Scientist: The target is a T9SS type A sorting domain-containing protein from Ilyomonas limi, possibly just one domain of it: MSWRYVKPDSVSVTQVPASKLTAPLSYSNNTFSIYPNPATAVLHIQNSGKATFILTDQSGKRLLTKTIEGNGDLNVANVPAGAYYITNATTKTTQKIVITK

The starting binder is a nanobody, numbered sequentially along its chain: QVKLQQSGGGLVQPGGSLRLSCAASESVVGIIIMGWYRQAPGNQRELVATIYRGLPPEYADSVKGRFTISRDNAKNTVYLQMNNLEPGDTAVYYCNLYSIDEYSGPREYWGQGTQVTVSS

Folding the sequences together gives this model.
């Protein structure tokens, strides 16, 4: 569930039904894709425009940050195996990823 | 239920200063992004200033050198110091926090907004 406070003149409340298990996502205001997942050494990011991407562990500890315009890569070869989050800080969207060795 | 309480806005003459505050009602675990946004009537909301955890602040070009974002971790409060205000700075200002926590995942928090009016 996500929603936003906006002052009374432009209130926006979004209640997004979860759950689409297939083809995402032509609706997405989430404008980035990552692959592969699981990853071993490199995450490939597909994105439009300029954005800062932040890789964190599950507690929110920042491991990597990179500003990317359009498509780019994030080197995760030195990141230990485990589960992580990657966030587009411009759009405030986050995806889970798994890193394996 | 975390609430962000904003304060410090108001009416000011051009060239003046204001300091906006955004206090969280309780400690927020895992904050990775803090920011201030503004929206003038008829315009889209725009990013004014942001801090990514562990990095220096970033600013919109229109406010660089005049505005400063900062955080007091002990008070769970984010600030925006606004100097040399111009009529074009008139807007409702919103603070925003984005956090990641292993149990709840990503969460976004918005303050209620505060009006800043710079009248010539």
């Amino acid at each position: 569930m996500s929603w936003r406070y906006v002052k009374p003149d432009s209130v926006s409340v979004t209640q997004v039904p979860a759950s689409k298990l297939t083809a995402p996502l032509s609706y997405s205001n989430n404008t980035f894709s990552i692959y592969p997942n699981p990853a071993t050494a490199v995450l490939h990011i597909q994105n439009s425009g300029k954005a800062t991407f932040i890789l964190t562990d599950q507690s929110g500890k920042r491991l990597l940050t990179k500003t990317i315009e359009g498509n780019g890569d994030l080197n995760v070869a030195n990141v230990p195996a485990g589960a992580y989050y990657i966030t587009n800080a411009t759009t405030k969207t986050t995806q889970k990823i798994v890193i394996t060795k | 239920q975390v609430k962000l309480q904003q304060s410090g806005g108001g009416l000011v003459q051009p060239g003046g200063s204001l300091r906006l505050s955004c206090a969280a009602s309780e400690s927020v675990v895992g904050i990775i992004i803090m920011g201030w946004y503004r929206q003038a009537p008829g315009n889209q909301r725009e990013l004014v200033a942001t801090i990514y955890r562990g990095l220096p602040p970033e600013y919109a070009d229109s406010v660089k050198g005049r505005f400063t974002i900062s955080r007091d971790n002990a008070k769970n409060t984010v600030y925006l110091q606004m100097n040399n205000l111009e009529p074009g700075d008139t807007a409702v200002y919103y603070c925003n926090l984005y956090s990641i926590d292993e149990y709840s995942g990503p969460r976004e928090y918005w303050g209620q907004g505060t009006q800043v009016t710079v009248s010539s």

Colleague: All structures and outcomes here are computed, and none is confirmed by experiment.

Scientist: What does Y52I do, in the binder's CDR2?

Colleague: Predicted affinity rises. Like the tyrosine, Ile52 rests against the target's Thr52, Ile54 and Ala89, a small, largely nonpolar patch that may suit a compact aliphatic side chain better. As the binder repositions, its Pro106 gains contact with target Tyr85 and its Leu55 leaves target Arg62. This becomes the baseline.

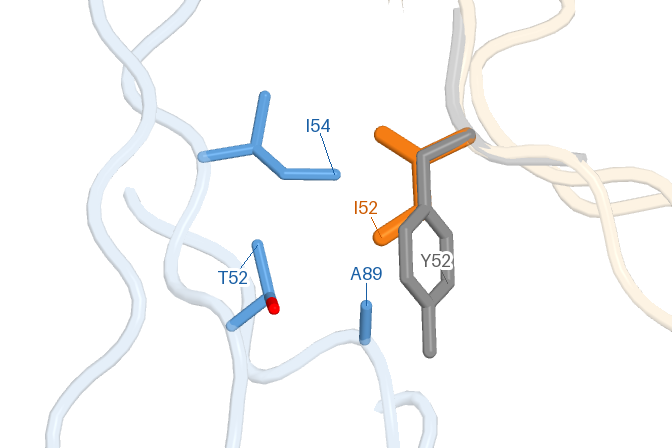
Y52I beside target Thr52, Ile54 and Ala89, with the old binder overlaid on the new pose, the old side chain gray, the new one orange and target residues blue. These views use one predicted model apiece and draw its polar contacts as dashes; some don't hold up in repeat predictions, and the text doesn't count them.

Scientist: What about I33P+G54S+L55K?

Colleague: The modelled interaction gets much weaker, with no reliable binding arrangement. In the baseline, CDR1's Ile33 lies against target Ile54, Ala89 and Lys92, while CDR2's Gly54 and Leu55 only graze the target. Proline could disrupt that packing and constrain the backbone, but the three effects can't be separated.

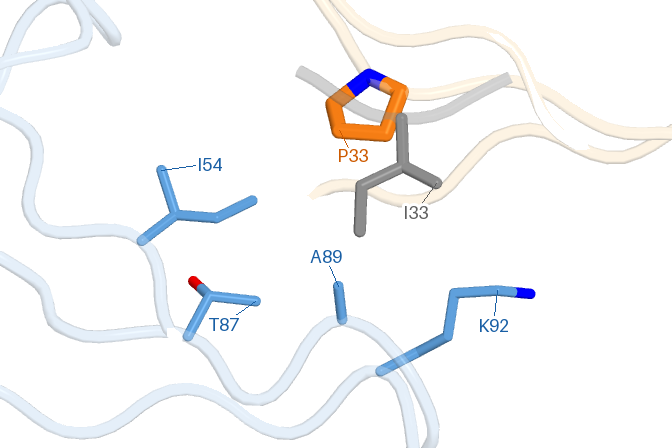
I33P overlaid on the baseline pose, with target Ile54, Thr87, Ala89 and Lys92.

Scientist: And D101W, in CDR3?

Colleague: It comes out behind in the prediction. Asp101 brushes the target's Gln58 and Ser59, whereas tryptophan only skims Gln58, and binder Pro106 loses target Tyr85. The big ring apparently finds little to cover on this polar loop.

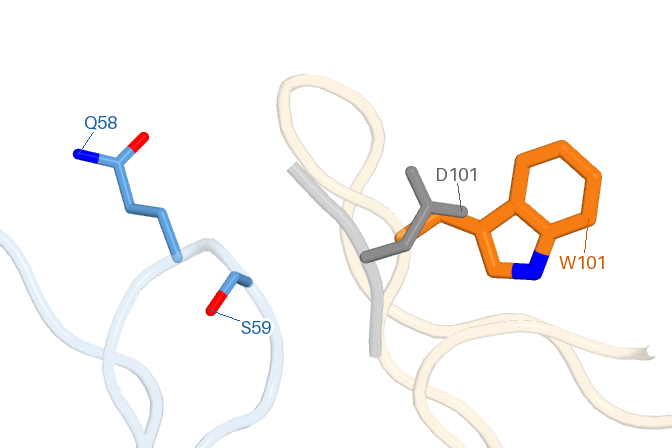
D101W near target Gln58 and Ser59.

Scientist: How does L55D+D101S fare?

Colleague: Predicted affinity is essentially unchanged, so the baseline stays. The binder's Asp55 trades a faint contact with target Thr65 for a salt bridge to target Arg62, and Ser101 keeps the aspartate's light contacts. The cost of stripping water from the charges may offset the bridge.

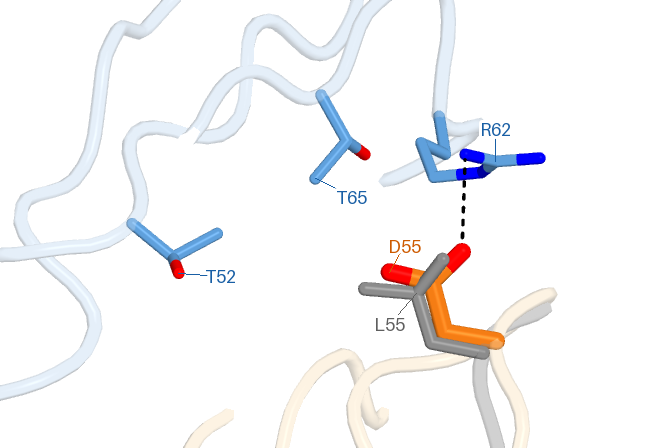
L55D with target Thr52, Arg62 and Thr65.

Scientist: What happens with I32H+N96Q+E102Q?

Colleague: The calculation strongly disfavors it. In CDR1, His32 loses the isoleucine's contact with target Thr87. In CDR3, Gln96 loses the asparagine's hydrogen bond to target Lys92, though Gln102 keeps the backbone bond to target Gln58 and adds contact with Ser59. The binder shifts, bringing its Ile31 onto the target while its Ile33 and Ile52 lose some packing, which looks like a poor trade.

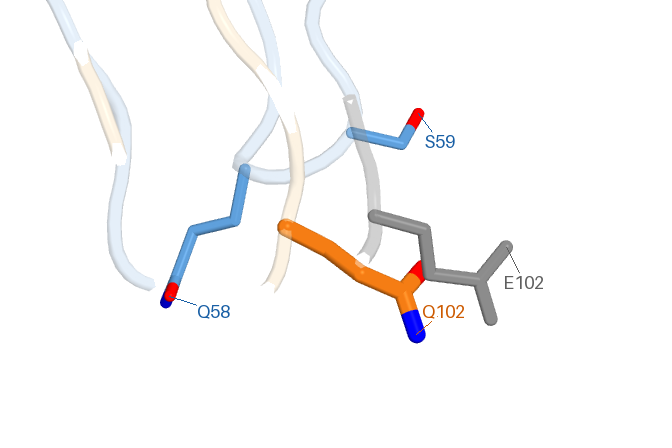
E102Q by target Gln58 and Ser59, with the old binder overlaid on the new pose.

Scientist: What about G105Q, in CDR3?

Colleague: Predicted affinity falls sharply, and no dependable pose emerges. Gly105 only grazes target Tyr85, so contacts explain little. The loop may need glycine's backbone freedom, or lack room for a side chain.

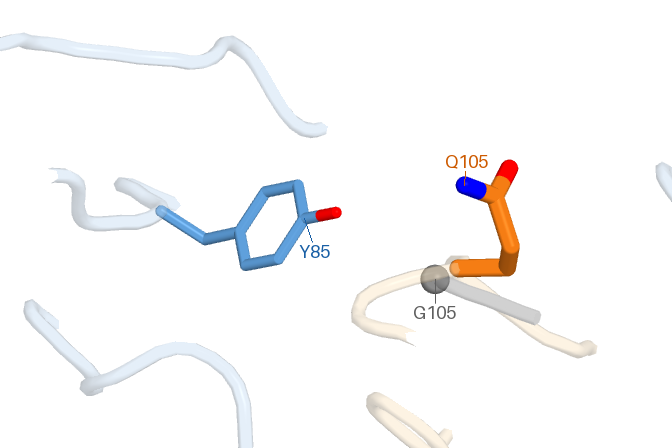
G105Q overlaid on the baseline pose, near target Tyr85.

Scientist: And I33M+E108Y?

Colleague: That candidate comes out far behind in the prediction, without a credible pose. It replaces the branched Ile33 with a more flexible chain and removes CDR3's Glu108, which touches target Tyr5 and forms a salt bridge with target Lys92. Either could matter.

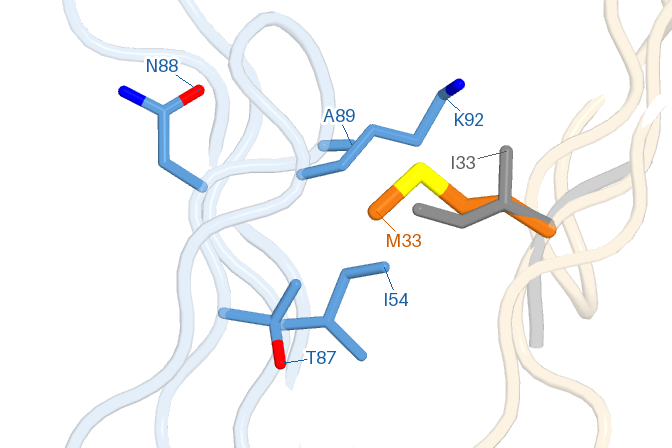
I33M overlaid on the baseline pose, among target Ile54, Thr87, Asn88, Ala89 and Lys92.

Scientist: What does I32V+P106T+R107G give?

Colleague: A much weaker modelled interaction, and no trustworthy placement. In the baseline, the binder's Ile32 meets target Thr87, Pro106 sits against target Tyr85 and Thr94, and Arg107 has no lasting contact. Swapping out proline and adding glycine could loosen CDR3, while valine has less reach than isoleucine.

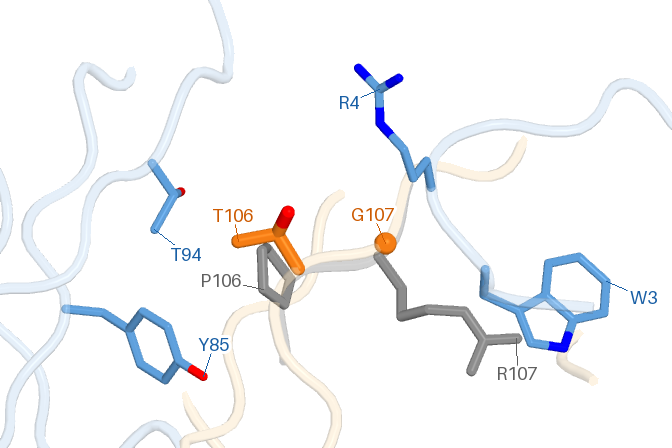
P106T+R107G overlaid on the baseline pose, with target Trp3, Arg4, Tyr85 and Thr94.

Scientist: How about I33T+L55I+P106A?

Colleague: It is heavily disfavored by the calculation, and its pose is uncertain. Binder position 55 is peripheral, so likelier causes are polar threonine facing target Ile54 and Ala89, or the loss of the proline ring against target Tyr85. Neither is isolated.

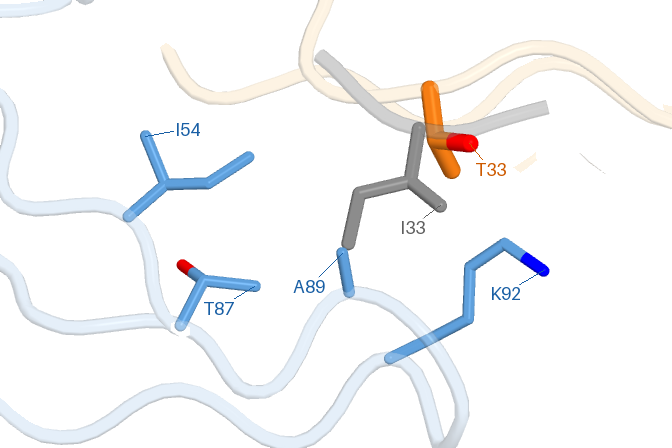
I33T with target Ile54, Thr87, Ala89 and Lys92.

Scientist: What comes of M34E+E102R+E108N?

Colleague: The modelled interaction gets stronger, making this the baseline. CDR1 position 34 has no stable target contact before or after. Arg102 keeps the backbone bond to target Gln58 and also leans against that residue. Asn108 gives up the contact with target Tyr5 and the salt bridge to Lys92, so that bridge is evidently dispensable here. No single substitution can take the credit.

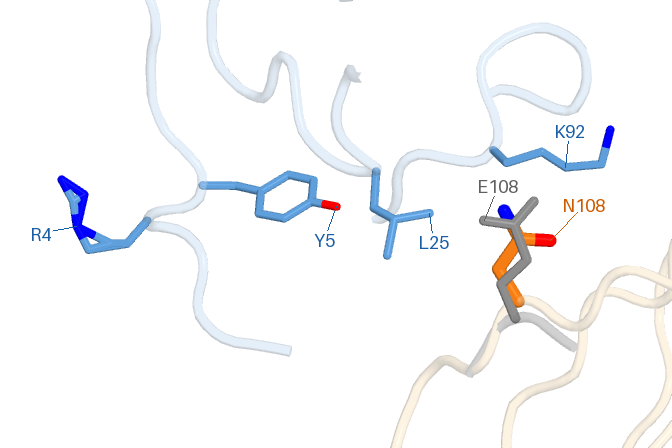
E108N with target Arg4, Tyr5, Leu25 and Lys92.

Scientist: And I32F?

Colleague: Predicted affinity falls steeply. The binder's Ile32 nestles against target Gly60 and Thr87, but phenylalanine holds no consistent contact. Binder Ile31 moves in, Ile33 and Ile52 lose some packing, and Arg102 loses its backbone bond to target Gln58. Histidine at 32 accompanies a similar rearrangement, suggesting that rings fit this spot poorly.

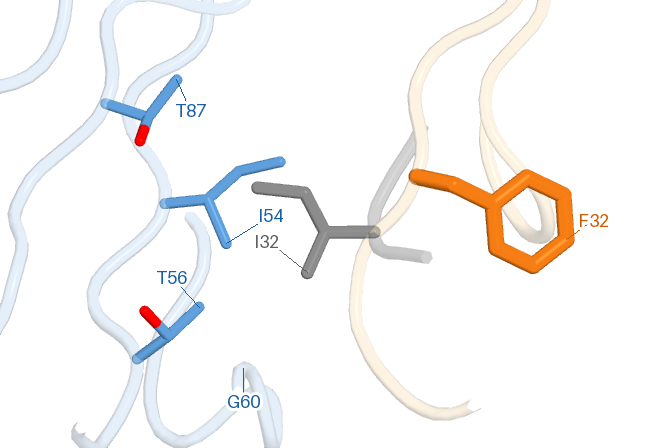
I32F with target Ile54, Thr56, Gly60 and Thr87.

Scientist: What about D101S+Y103E, both in CDR3?

Colleague: This pair comes out ahead in the prediction and becomes the baseline. Ser101 brushes target Ser59 as well as Gln58, and neither tyrosine nor glutamate at 103 holds a target contact. The pose shifts, but the contacts don't explain the gain.

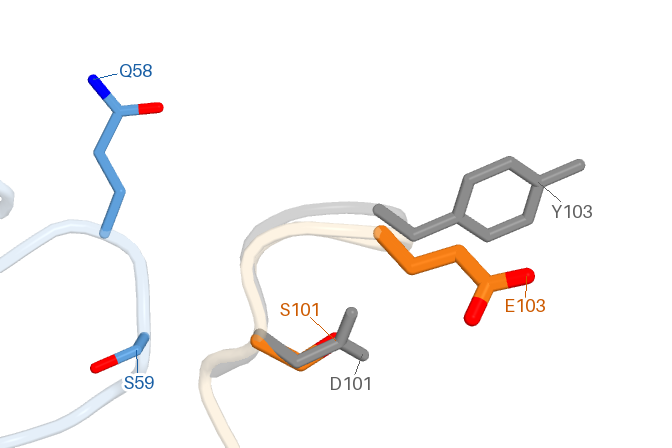
D101S+Y103E near target Gln58 and Ser59.

Scientist: How does Y98F+R102P+P106R do?

Colleague: The calculation disfavors it by a wide margin. In CDR3, Phe98 still lies against target Thr87 and Lys92 but lacks the hydroxyl that bonds to Thr94. Pro102, having no backbone NH, loses the bond to target Gln58 and touches Ser59 instead. Binder Ile32 also leaves target Thr87. Arg106 keeps the proline's contacts and bonds to target Thr94's backbone, and binder Tyr37 gains a hydrogen bond, but these apparently don't compensate.

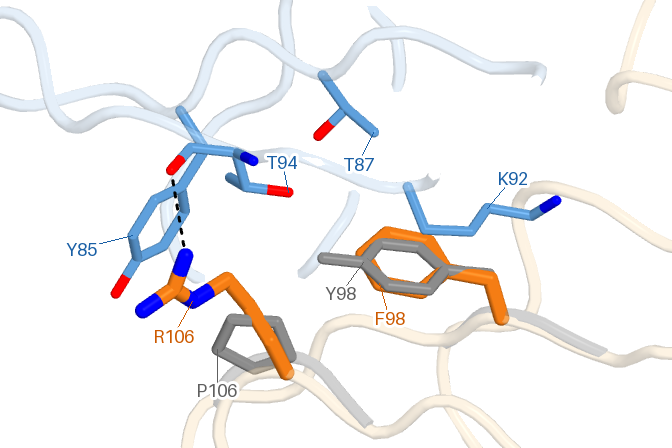
Y98F+P106R with target Tyr85, Thr87, Lys92 and Thr94, the old binder overlaid on the new pose.

Scientist: And R53D+N96Y+I100L?

Colleague: The modelled interaction gets far weaker. CDR2's Asp53 keeps the backbone bond to target Arg62, but Tyr96 merely rests on target Lys92 where asparagine makes a hydrogen bond. In CDR3, Leu100 keeps target Tyr85 and reaches Thr56 and Thr94, yet loses the isoleucine's packing and backbone bond with Gly60. Binder Pro106 also leaves target Tyr85. The lost hydrogen bonds are plausible causes.

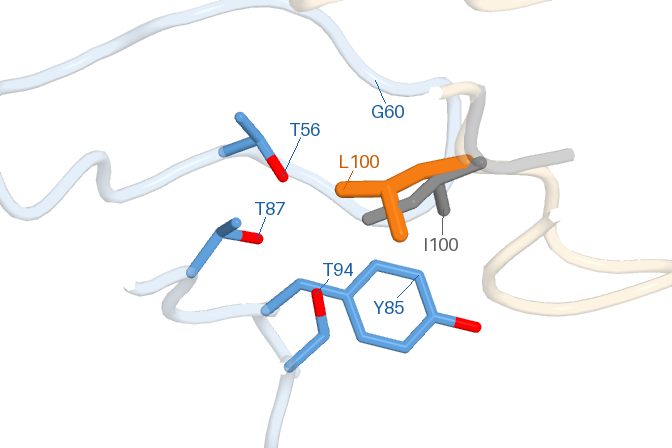
I100L with target Thr56, Gly60, Tyr85, Thr87 and Thr94, the old binder overlaid on the new pose.

Scientist: What does I33F+G105D+N108G do?

Colleague: It lands far behind in the prediction, with no convincing pose. The binder's Asn108 only skims target Lys92, but phenylalanine may crowd the site Ile33 fills, and replacing Gly105 is already costly as a single substitution.

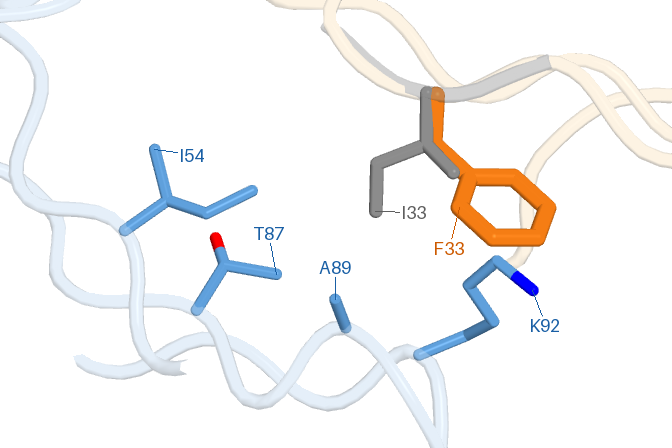
I33F overlaid on the baseline pose, with target Ile54, Thr87, Ala89 and Lys92.

Scientist: And S104Y, in CDR3?

Colleague: Predicted affinity holds about level, and the baseline stays. The pose shifts, but neither residue makes a lasting target contact, which probably explains the tolerance.

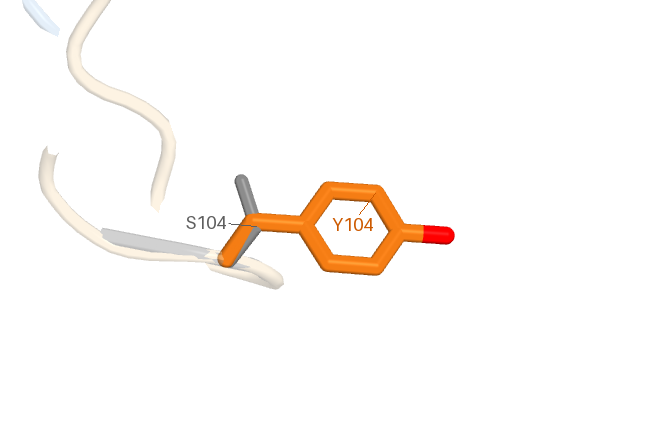
S104Y with the old binder overlaid on the new pose and no target residue close enough to draw.

Scientist: Which design is best overall?

Colleague: The one carrying M34E+Y52I+D101S+E102R+Y103E+E108N, which comes out far ahead of the start in the prediction and has a confidently modelled interface: QVKLQQSGGGLVQPGGSLRLSCAASESVVGIIIEGWYRQAPGNQRELVATIIRGLPPEYADSVKGRFTISRDNAKNTVYLQMNNLEPGDTAVYYCNLYSISRESGPRNYWGQGTQVTVSS

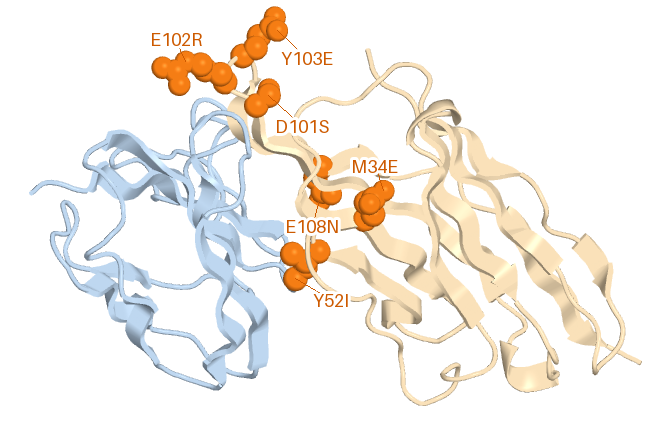
The final complex, with the target pale blue, the binder pale orange and side chains that differ from the start as orange spheres.

Scientist: So what does this target want from a binder?

Colleague: The predictions favor compact, branched hydrophobic side chains on its strands and neighboring loops: Ile32 against target Gly60 and Thr87, Ile33 against Ile54, Ala89 and Lys92, and Ile52 against Thr52, Ile54 and Ala89. The binder's Ile100 and Pro106 cover target Tyr85.

They also favor keeping the hydrogen bonds around that packing. The binder's Tyr37 and Asn96 engage target Lys92, and its Tyr98 bonds to Thr94. The backbone at binder positions 53, 100 and 102 bonds to target Arg62, Gly60 and Gln58, respectively. Position 104 looks permissive, and neither the salt bridge from 55 nor the one from 108 appears necessary.

The calculations argue against a ring at binder position 32, tryptophan at 101 and replacing Gly105. Changing Ile33, Asn96 or Pro106, or putting proline at 102, also looks risky, though that evidence comes only from combined substitutions.